Client: What is the target, and where does the nanobody sit on it?

Consultant: It is a helix-turn-helix (HTH) domain protein from Halobacteria. The site spans two helical stretches and the loop between them. All structures and binding effects here are computed predictions, not laboratory measurements.

Client: Here is the target: MRIRRGEFERIRTVLAEADPDEPLTAREILDLLDEHGESFDSAHRVATVLGREADAGPIEVVDGQPYRYRLGEEAR

And the starting nanobody: QLQLVESGGGLVQAGGSMRLSCAASGTIRLYYMGWHRQAPGKQRELVAKIFGRAPIYDDSVKGRFTISRDNTKNTVYLQMNSLKVEDTAVYYCAAKDISNPELEYWGQGTQVTVSS

Structure prediction before any mutation:
Amino acid sequence: MRIRRGEFERIRTVLAEADPDEPLTAREILDLLDEHGESFDSAHRVATVLGREADAGPIEVVDGQPYRYRLGEEAR
Amino acid sequence: QLQLVESGGGLVQAGGSMRLSCAASGTIRLYYMGWHRQAPGKQRELVAKIFGRAPIYDDSVKGRFTISRDNTKNTVYLQMNSLKVEDTAVYYCAAKDISNPELEYWGQGTQVTVSS
Repeated sequence: MRIRRGEFERIRTVLAEADPDEPLTAREILDLLDEHGESFDSAHRVATVLGREADAGPIEVVDGQPYRYRLGEEAR
Repeated sequence: QLQLVESGGGLVQAGGSMRLSCAASGTIRLYYMGWHRQAPGKQRELVAKIFGRAPIYDDSVKGRFTISRDNTKNTVYLQMNSLKVEDTAVYYCAAKDISNPELEYWGQGTQVTVSS
């Protein structure tokens, strides 16, 4: 039996493993997730999940066009 | 335009080890860096790729090969251990822009020959 974690945990795990040198756009994260076997429907969905987690603190959002995201220190 | 130059190939006995290097002409931070190989009469195939610190390996090399990168030197390495005759191929360094996946850059290749 496989128990899957929610959408944020799937993104967090891949981001923590990759540990990118700079924040990434939702599109870049979507592509990274796909390469690591974690399919999401769209970059918009990724942005929605990560935007929710910015309010809770584990995700840092860098203002820009488009927005960029990285894990906060404590979510690593 | 990113330029890639491989080095480190040569002749090695089966069971031996070899390390390939790929020097890039610019920053590699937002690229999937990878090694591909092409044996005579075969299609080019992925060996390993890495973005950030997260490597992905072809099953045929897992446990034997290690890809790594040094962003301060814009260099990617492939440590190949427990080499087999079937690892004989030209090894190519490749870079794919994560933001623009149609943009792919290739090195000239370096020959690895594993003798029994």

Numbering is sequential along each chain, and every substitution is in the nanobody. What does Ala54 to Val do in CDR2?

Consultant: It is predicted to impair binding greatly. Alanine rests against the target's Glu17 and Ala18, whereas the valine variant has no reliable placement. There is probably too little room for a branched side chain.

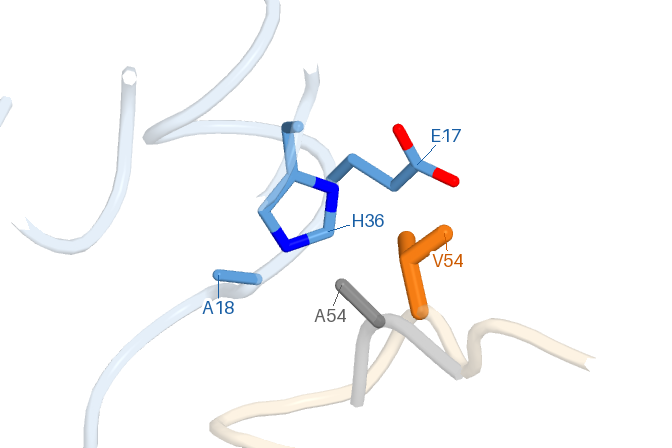
Ala54 to Val, overlaid on the earlier pose, with the old side chain gray, the new one orange, and target Glu17, Ala18 and His36 blue. Only one of the repeated predictions is pictured each time, with dashes for its possible hydrogen bonds; a bond that most other predictions lack is treated as absent in the text.

Client: And Ile98 to Lys, in CDR3?

Consultant: That variant is expected to be a much weaker binder. Isoleucine lies against target Glu28, and with lysine no convincing complex emerges. Despite the nearby acid, this position seems to need a nonpolar surface.

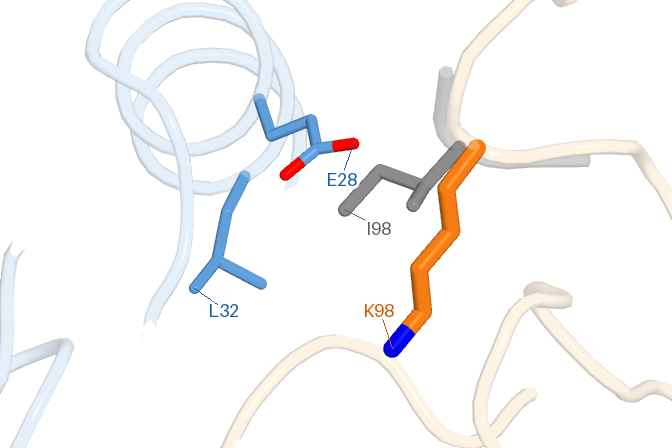
Ile98 to Lys, overlaid on the earlier pose, with target Glu28 and Leu32.

Client: What about Tyr32 to Glu in CDR1, with Ala54 to Lys?

Consultant: The pair is computed to be strongly unfavorable. Tyrosine touches target Leu32 and Glu35 and hydrogen-bonds to His36, but the variant cannot be placed dependably. Repulsion from Glu35 or crowding at position 54 could be responsible.

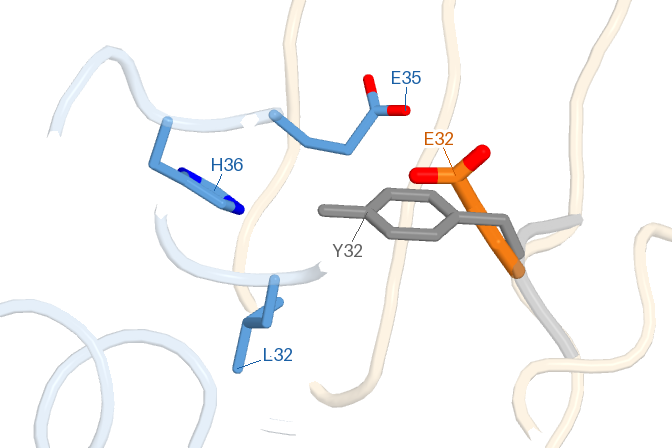
Tyr32 to Glu, overlaid on the earlier pose, with target Leu32, Glu35 and His36.

Client: How does Arg53 to Lys fare, in CDR2?

Consultant: It is predicted to improve binding, giving the best design so far. Both residues form a salt bridge with target Asp19 and a backbone-to-backbone hydrogen bond with Ala18. The nanobody's Leu30 loses contact with target Glu22, so the contacts do not explain the gain.

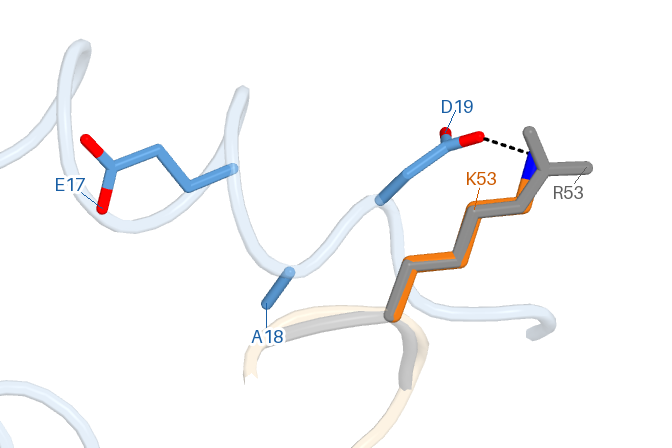
Arg53 to Lys, with target Glu17, Ala18 and Asp19.

Client: Keeping Lys53, what about Arg29 to Asn in CDR1?

Consultant: Predicted binding is essentially unchanged, so Arg29 stays. Its salt bridge with target Glu22 gives way to faint contact with Asp21 and Glu22, and nanobody Lys96 loses a bridge to target Glu35. Neither bridge appears essential.

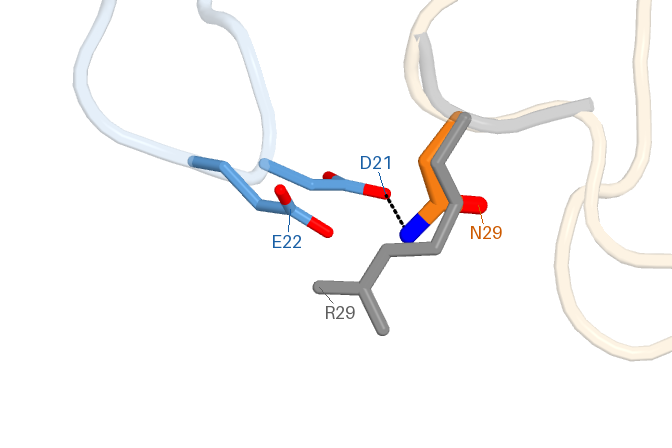
Arg29 to Asn, with target Asp21 and Glu22.

Client: And Tyr32 to Phe, together with Asp97 to Arg in CDR3?

Consultant: This is expected to be a stronger binder, and both substitutions carry forward. Phenylalanine keeps the ring against target Leu32 and Glu35. Aspartate has no lasting contact, whereas arginine forms a salt bridge with target Glu28. Nearby, nanobody Ser99 trades its hydrogen bond to Glu28 for one from its backbone to target Asp31. A positive charge plausibly suits this acidic helix, but neither substitution can be credited alone.

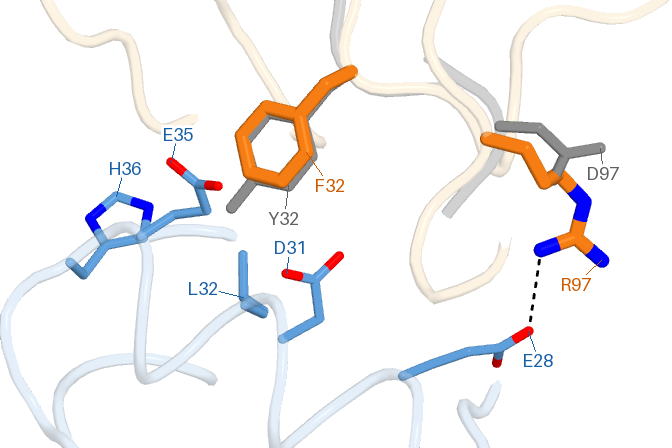
Tyr32 to Phe and Asp97 to Arg, with target Glu28, Asp31, Leu32, Glu35 and His36.

Client: On that design, what does Ala54 to Asp do?

Consultant: It is computed to be highly unfavorable. Alanine's fit against target Glu17 and Ala18 is replaced by an uncertain placement. Charge repulsion may contribute, but the valine result suggests that size alone is an obstacle.

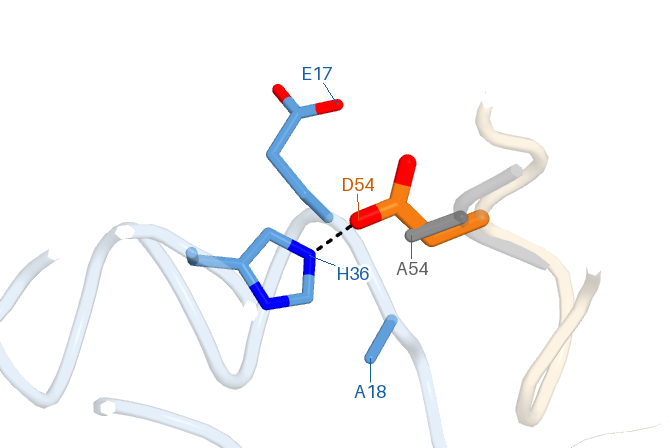
Ala54 to Asp, with target Glu17, Ala18 and His36.

Client: How about Lys53 to Ile?

Consultant: A much weaker binder is expected. Isoleucine cannot form the salt bridge that lysine and arginine make with target Asp19, and the variant finds no clear position. Positive charge probably matters here.

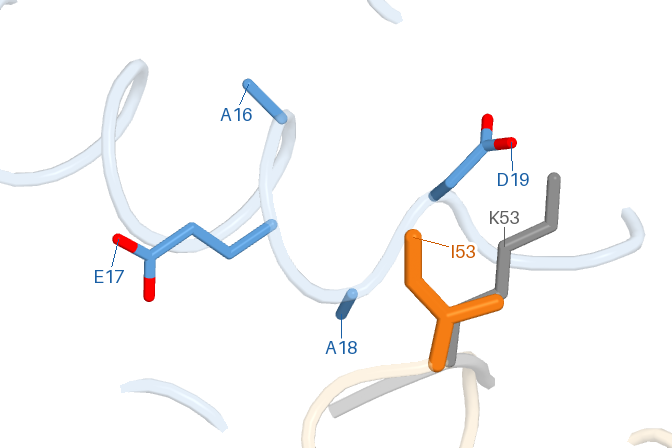
Lys53 to Ile, overlaid on the earlier pose, with target Ala16, Glu17, Ala18 and Asp19.

Client: And Phe51 to Leu in CDR2, with Ser99 to Thr in CDR3?

Consultant: Together they are predicted to impair binding severely. Phenylalanine covers the target's nonpolar Pro20, Leu24 and Leu32, while serine meets its Arg27, Glu28 and Asp31. The variant has no trustworthy bound arrangement. Leucine may underfill the patch, or threonine may crowd the helix.

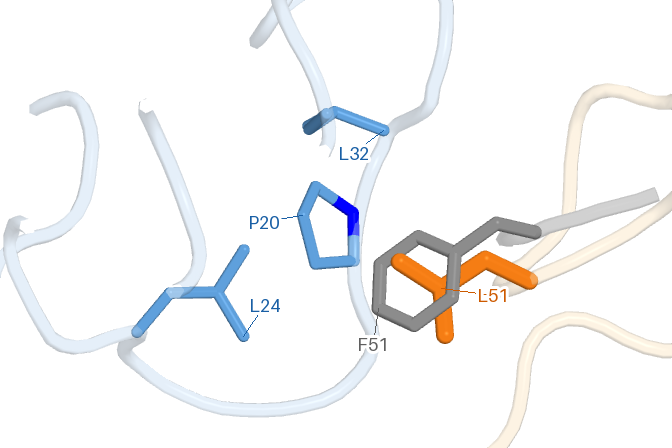
Phe51 to Leu, with target Pro20, Leu24 and Leu32.

Client: What happens with Ile56 to Thr, in CDR2?

Consultant: That is computed to be very unfavorable. Isoleucine leans on target Glu35 and His36, but threonine holds no consistent contact, and nanobody Ile98 comes away from target Leu32. The smaller, more polar side chain probably cannot cover this surface.

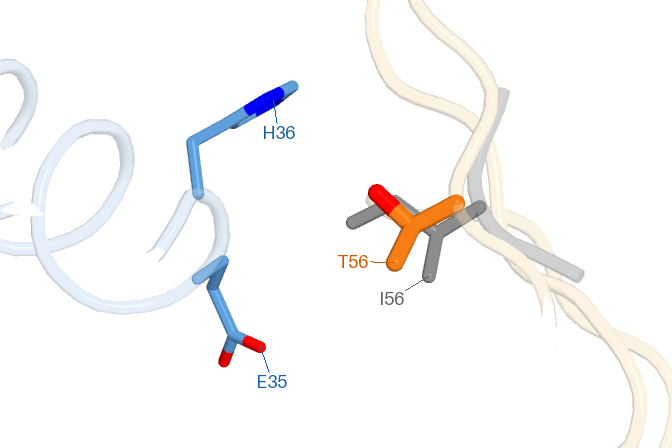
Ile56 to Thr, with target Glu35 and His36.

Client: What about Arg29 to Trp with Arg97 to Tyr?

Consultant: The variant is expected to be a far weaker binder. Tryptophan lies against target Asp21 and Glu22, tyrosine only grazes Glu28, and both salt bridges vanish. Nanobody Ser99 also loses its bond to target Asp31. Since position 29 tolerates asparagine, losing Arg97 is a plausible cause, though tryptophan's bulk could also matter.

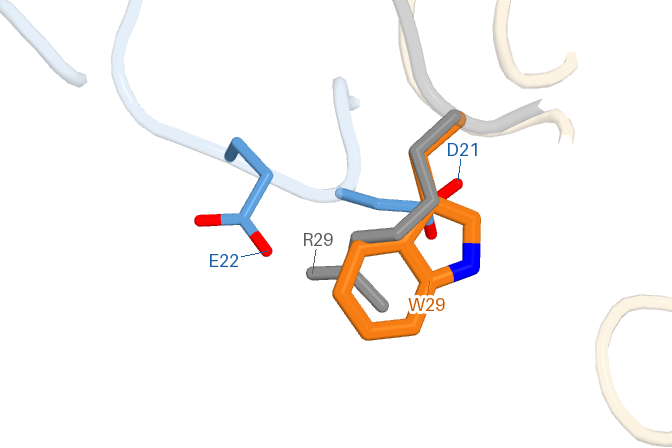
Arg29 to Trp, with target Asp21 and Glu22.

Client: And Ser99 to Gly?

Consultant: It is computed to be favorable, making this the best design so far. Glycine gives up serine's contacts with target Arg27 and Glu28 but keeps the backbone hydrogen bond to Asp31. Nanobody Ile56 also loses contact with target Glu35. Lost contacts hardly explain a gain; perhaps glycine lets the loop settle with less strain.

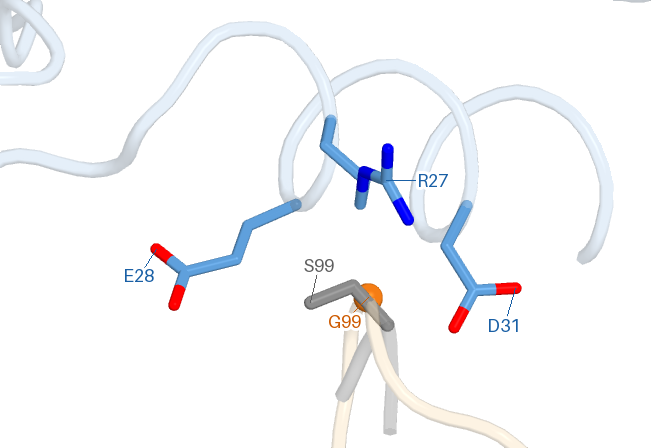
Ser99 to Gly, with target Arg27, Glu28 and Asp31.

Client: From there, what about Gly52 to Asn in CDR2, with Gly99 to Ser?

Consultant: They are predicted to impair binding greatly. Gly52 only brushes target Ala18, while asparagine hydrogen-bonds to the backbone of Ala18 and Asp19, and serine regains its earlier contacts. However, nanobody Phe51 loses target Leu24, and Ile98 loses target Asp31 and Leu32. The new bonds may cost more valuable packing, although restoring serine probably contributes too.

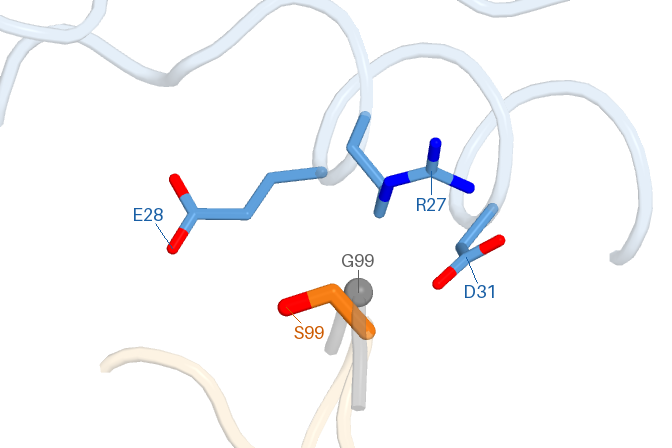
Gly99 to Ser, with target Arg27, Glu28 and Asp31.

Client: How does Gly99 to Gln fare?

Consultant: It is expected to give a much weaker binder. Glutamine keeps the backbone bond to target Asp31, touches Arg27 and Glu28, and hydrogen-bonds to Thr25. Those added contacts do not account for the decline.

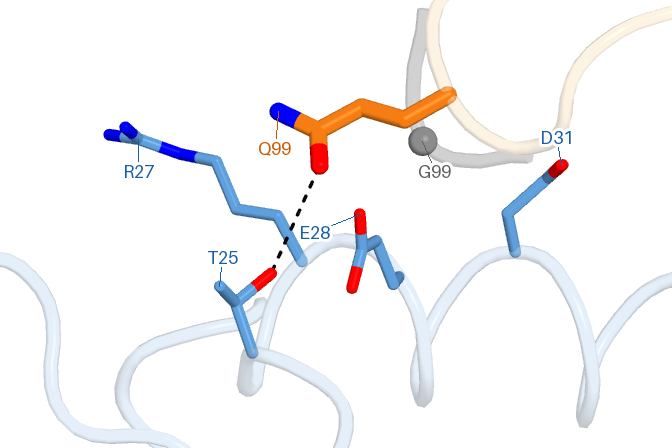
Gly99 to Gln, with target Thr25, Arg27, Glu28 and Asp31.

Client: And Gly99 to Tyr?

Consultant: This is computed to be strongly unfavorable. Tyrosine retains the bond to target Asp31, lies against Arg27 and Glu28, and hydrogen-bonds to Arg27. As with serine and glutamine, a side chain here may cost more in loop fit than its contacts repay.

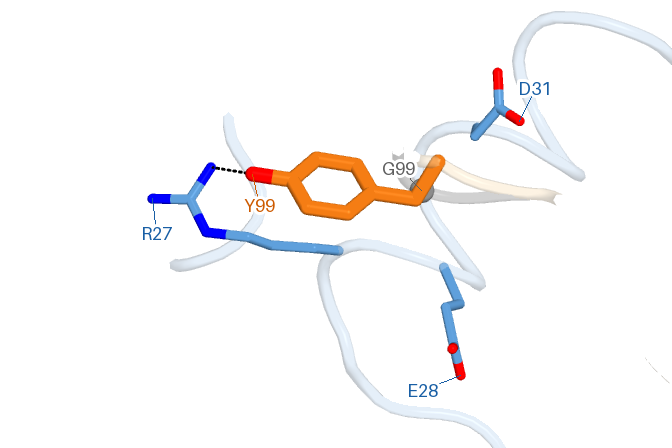
Gly99 to Tyr, with target Arg27, Glu28 and Asp31.

Client: What does Leu30 to Ile do, in CDR1?

Consultant: It is predicted to leave binding about the same, so Leu30 stays. Contact with target Glu22 becomes marginal, while nanobody Ile56 regains target Glu35 and the Gly99 backbone bonds to target Arg27. These shifts may offset each other.

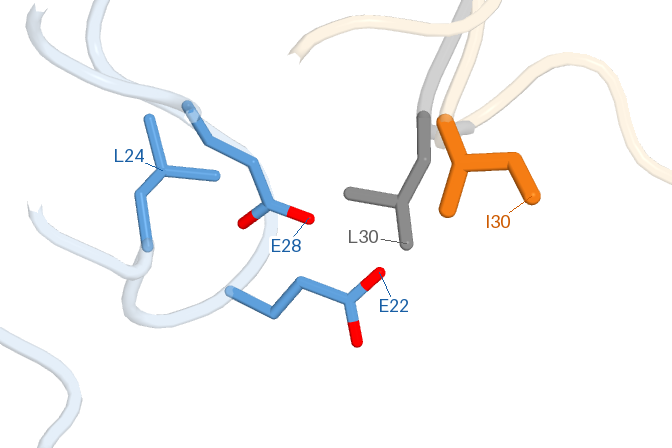
Leu30 to Ile, with target Glu22, Leu24 and Glu28.

Client: Which design is best overall?

Consultant: The one combining Tyr32 to Phe, Arg53 to Lys, Asp97 to Arg and Ser99 to Gly. It is expected to be a much stronger binder than the start, and its interface is modelled with confidence.

Its sequence is: QLQLVESGGGLVQAGGSMRLSCAASGTIRLYFMGWHRQAPGKQRELVAKIFGKAPIYDDSVKGRFTISRDNTKNTVYLQMNSLKVEDTAVYYCAAKRIGNPELEYWGQGTQVTVSS

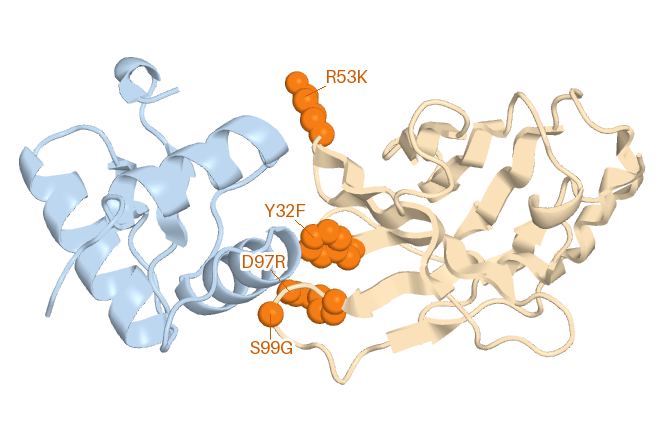
The whole final complex, with the target pale blue, the nanobody pale orange, and side chains that differ from the start as orange spheres.

Client: So what does this target want from a binder?

Consultant: The predictions favor nonpolar packing flanked by positive charges. The nanobody's Phe51, Phe32 and Ile98 gather around target Leu32, while its Ile56 covers target His36. Its Lys53, Arg97 and Lys49 pair with target Asp19, Glu28 and Glu35 respectively, though no variant tests Lys49.

They also favor small residues close to the target's helices: alanine at 54, glycine at 99 and possibly glycine at 52. Positions 29 and 30 allow some variation. They argue against enlarging those small residues, removing the charge at 53, making 56 or 98 polar, or adding hydrogen bonds at the expense of fit.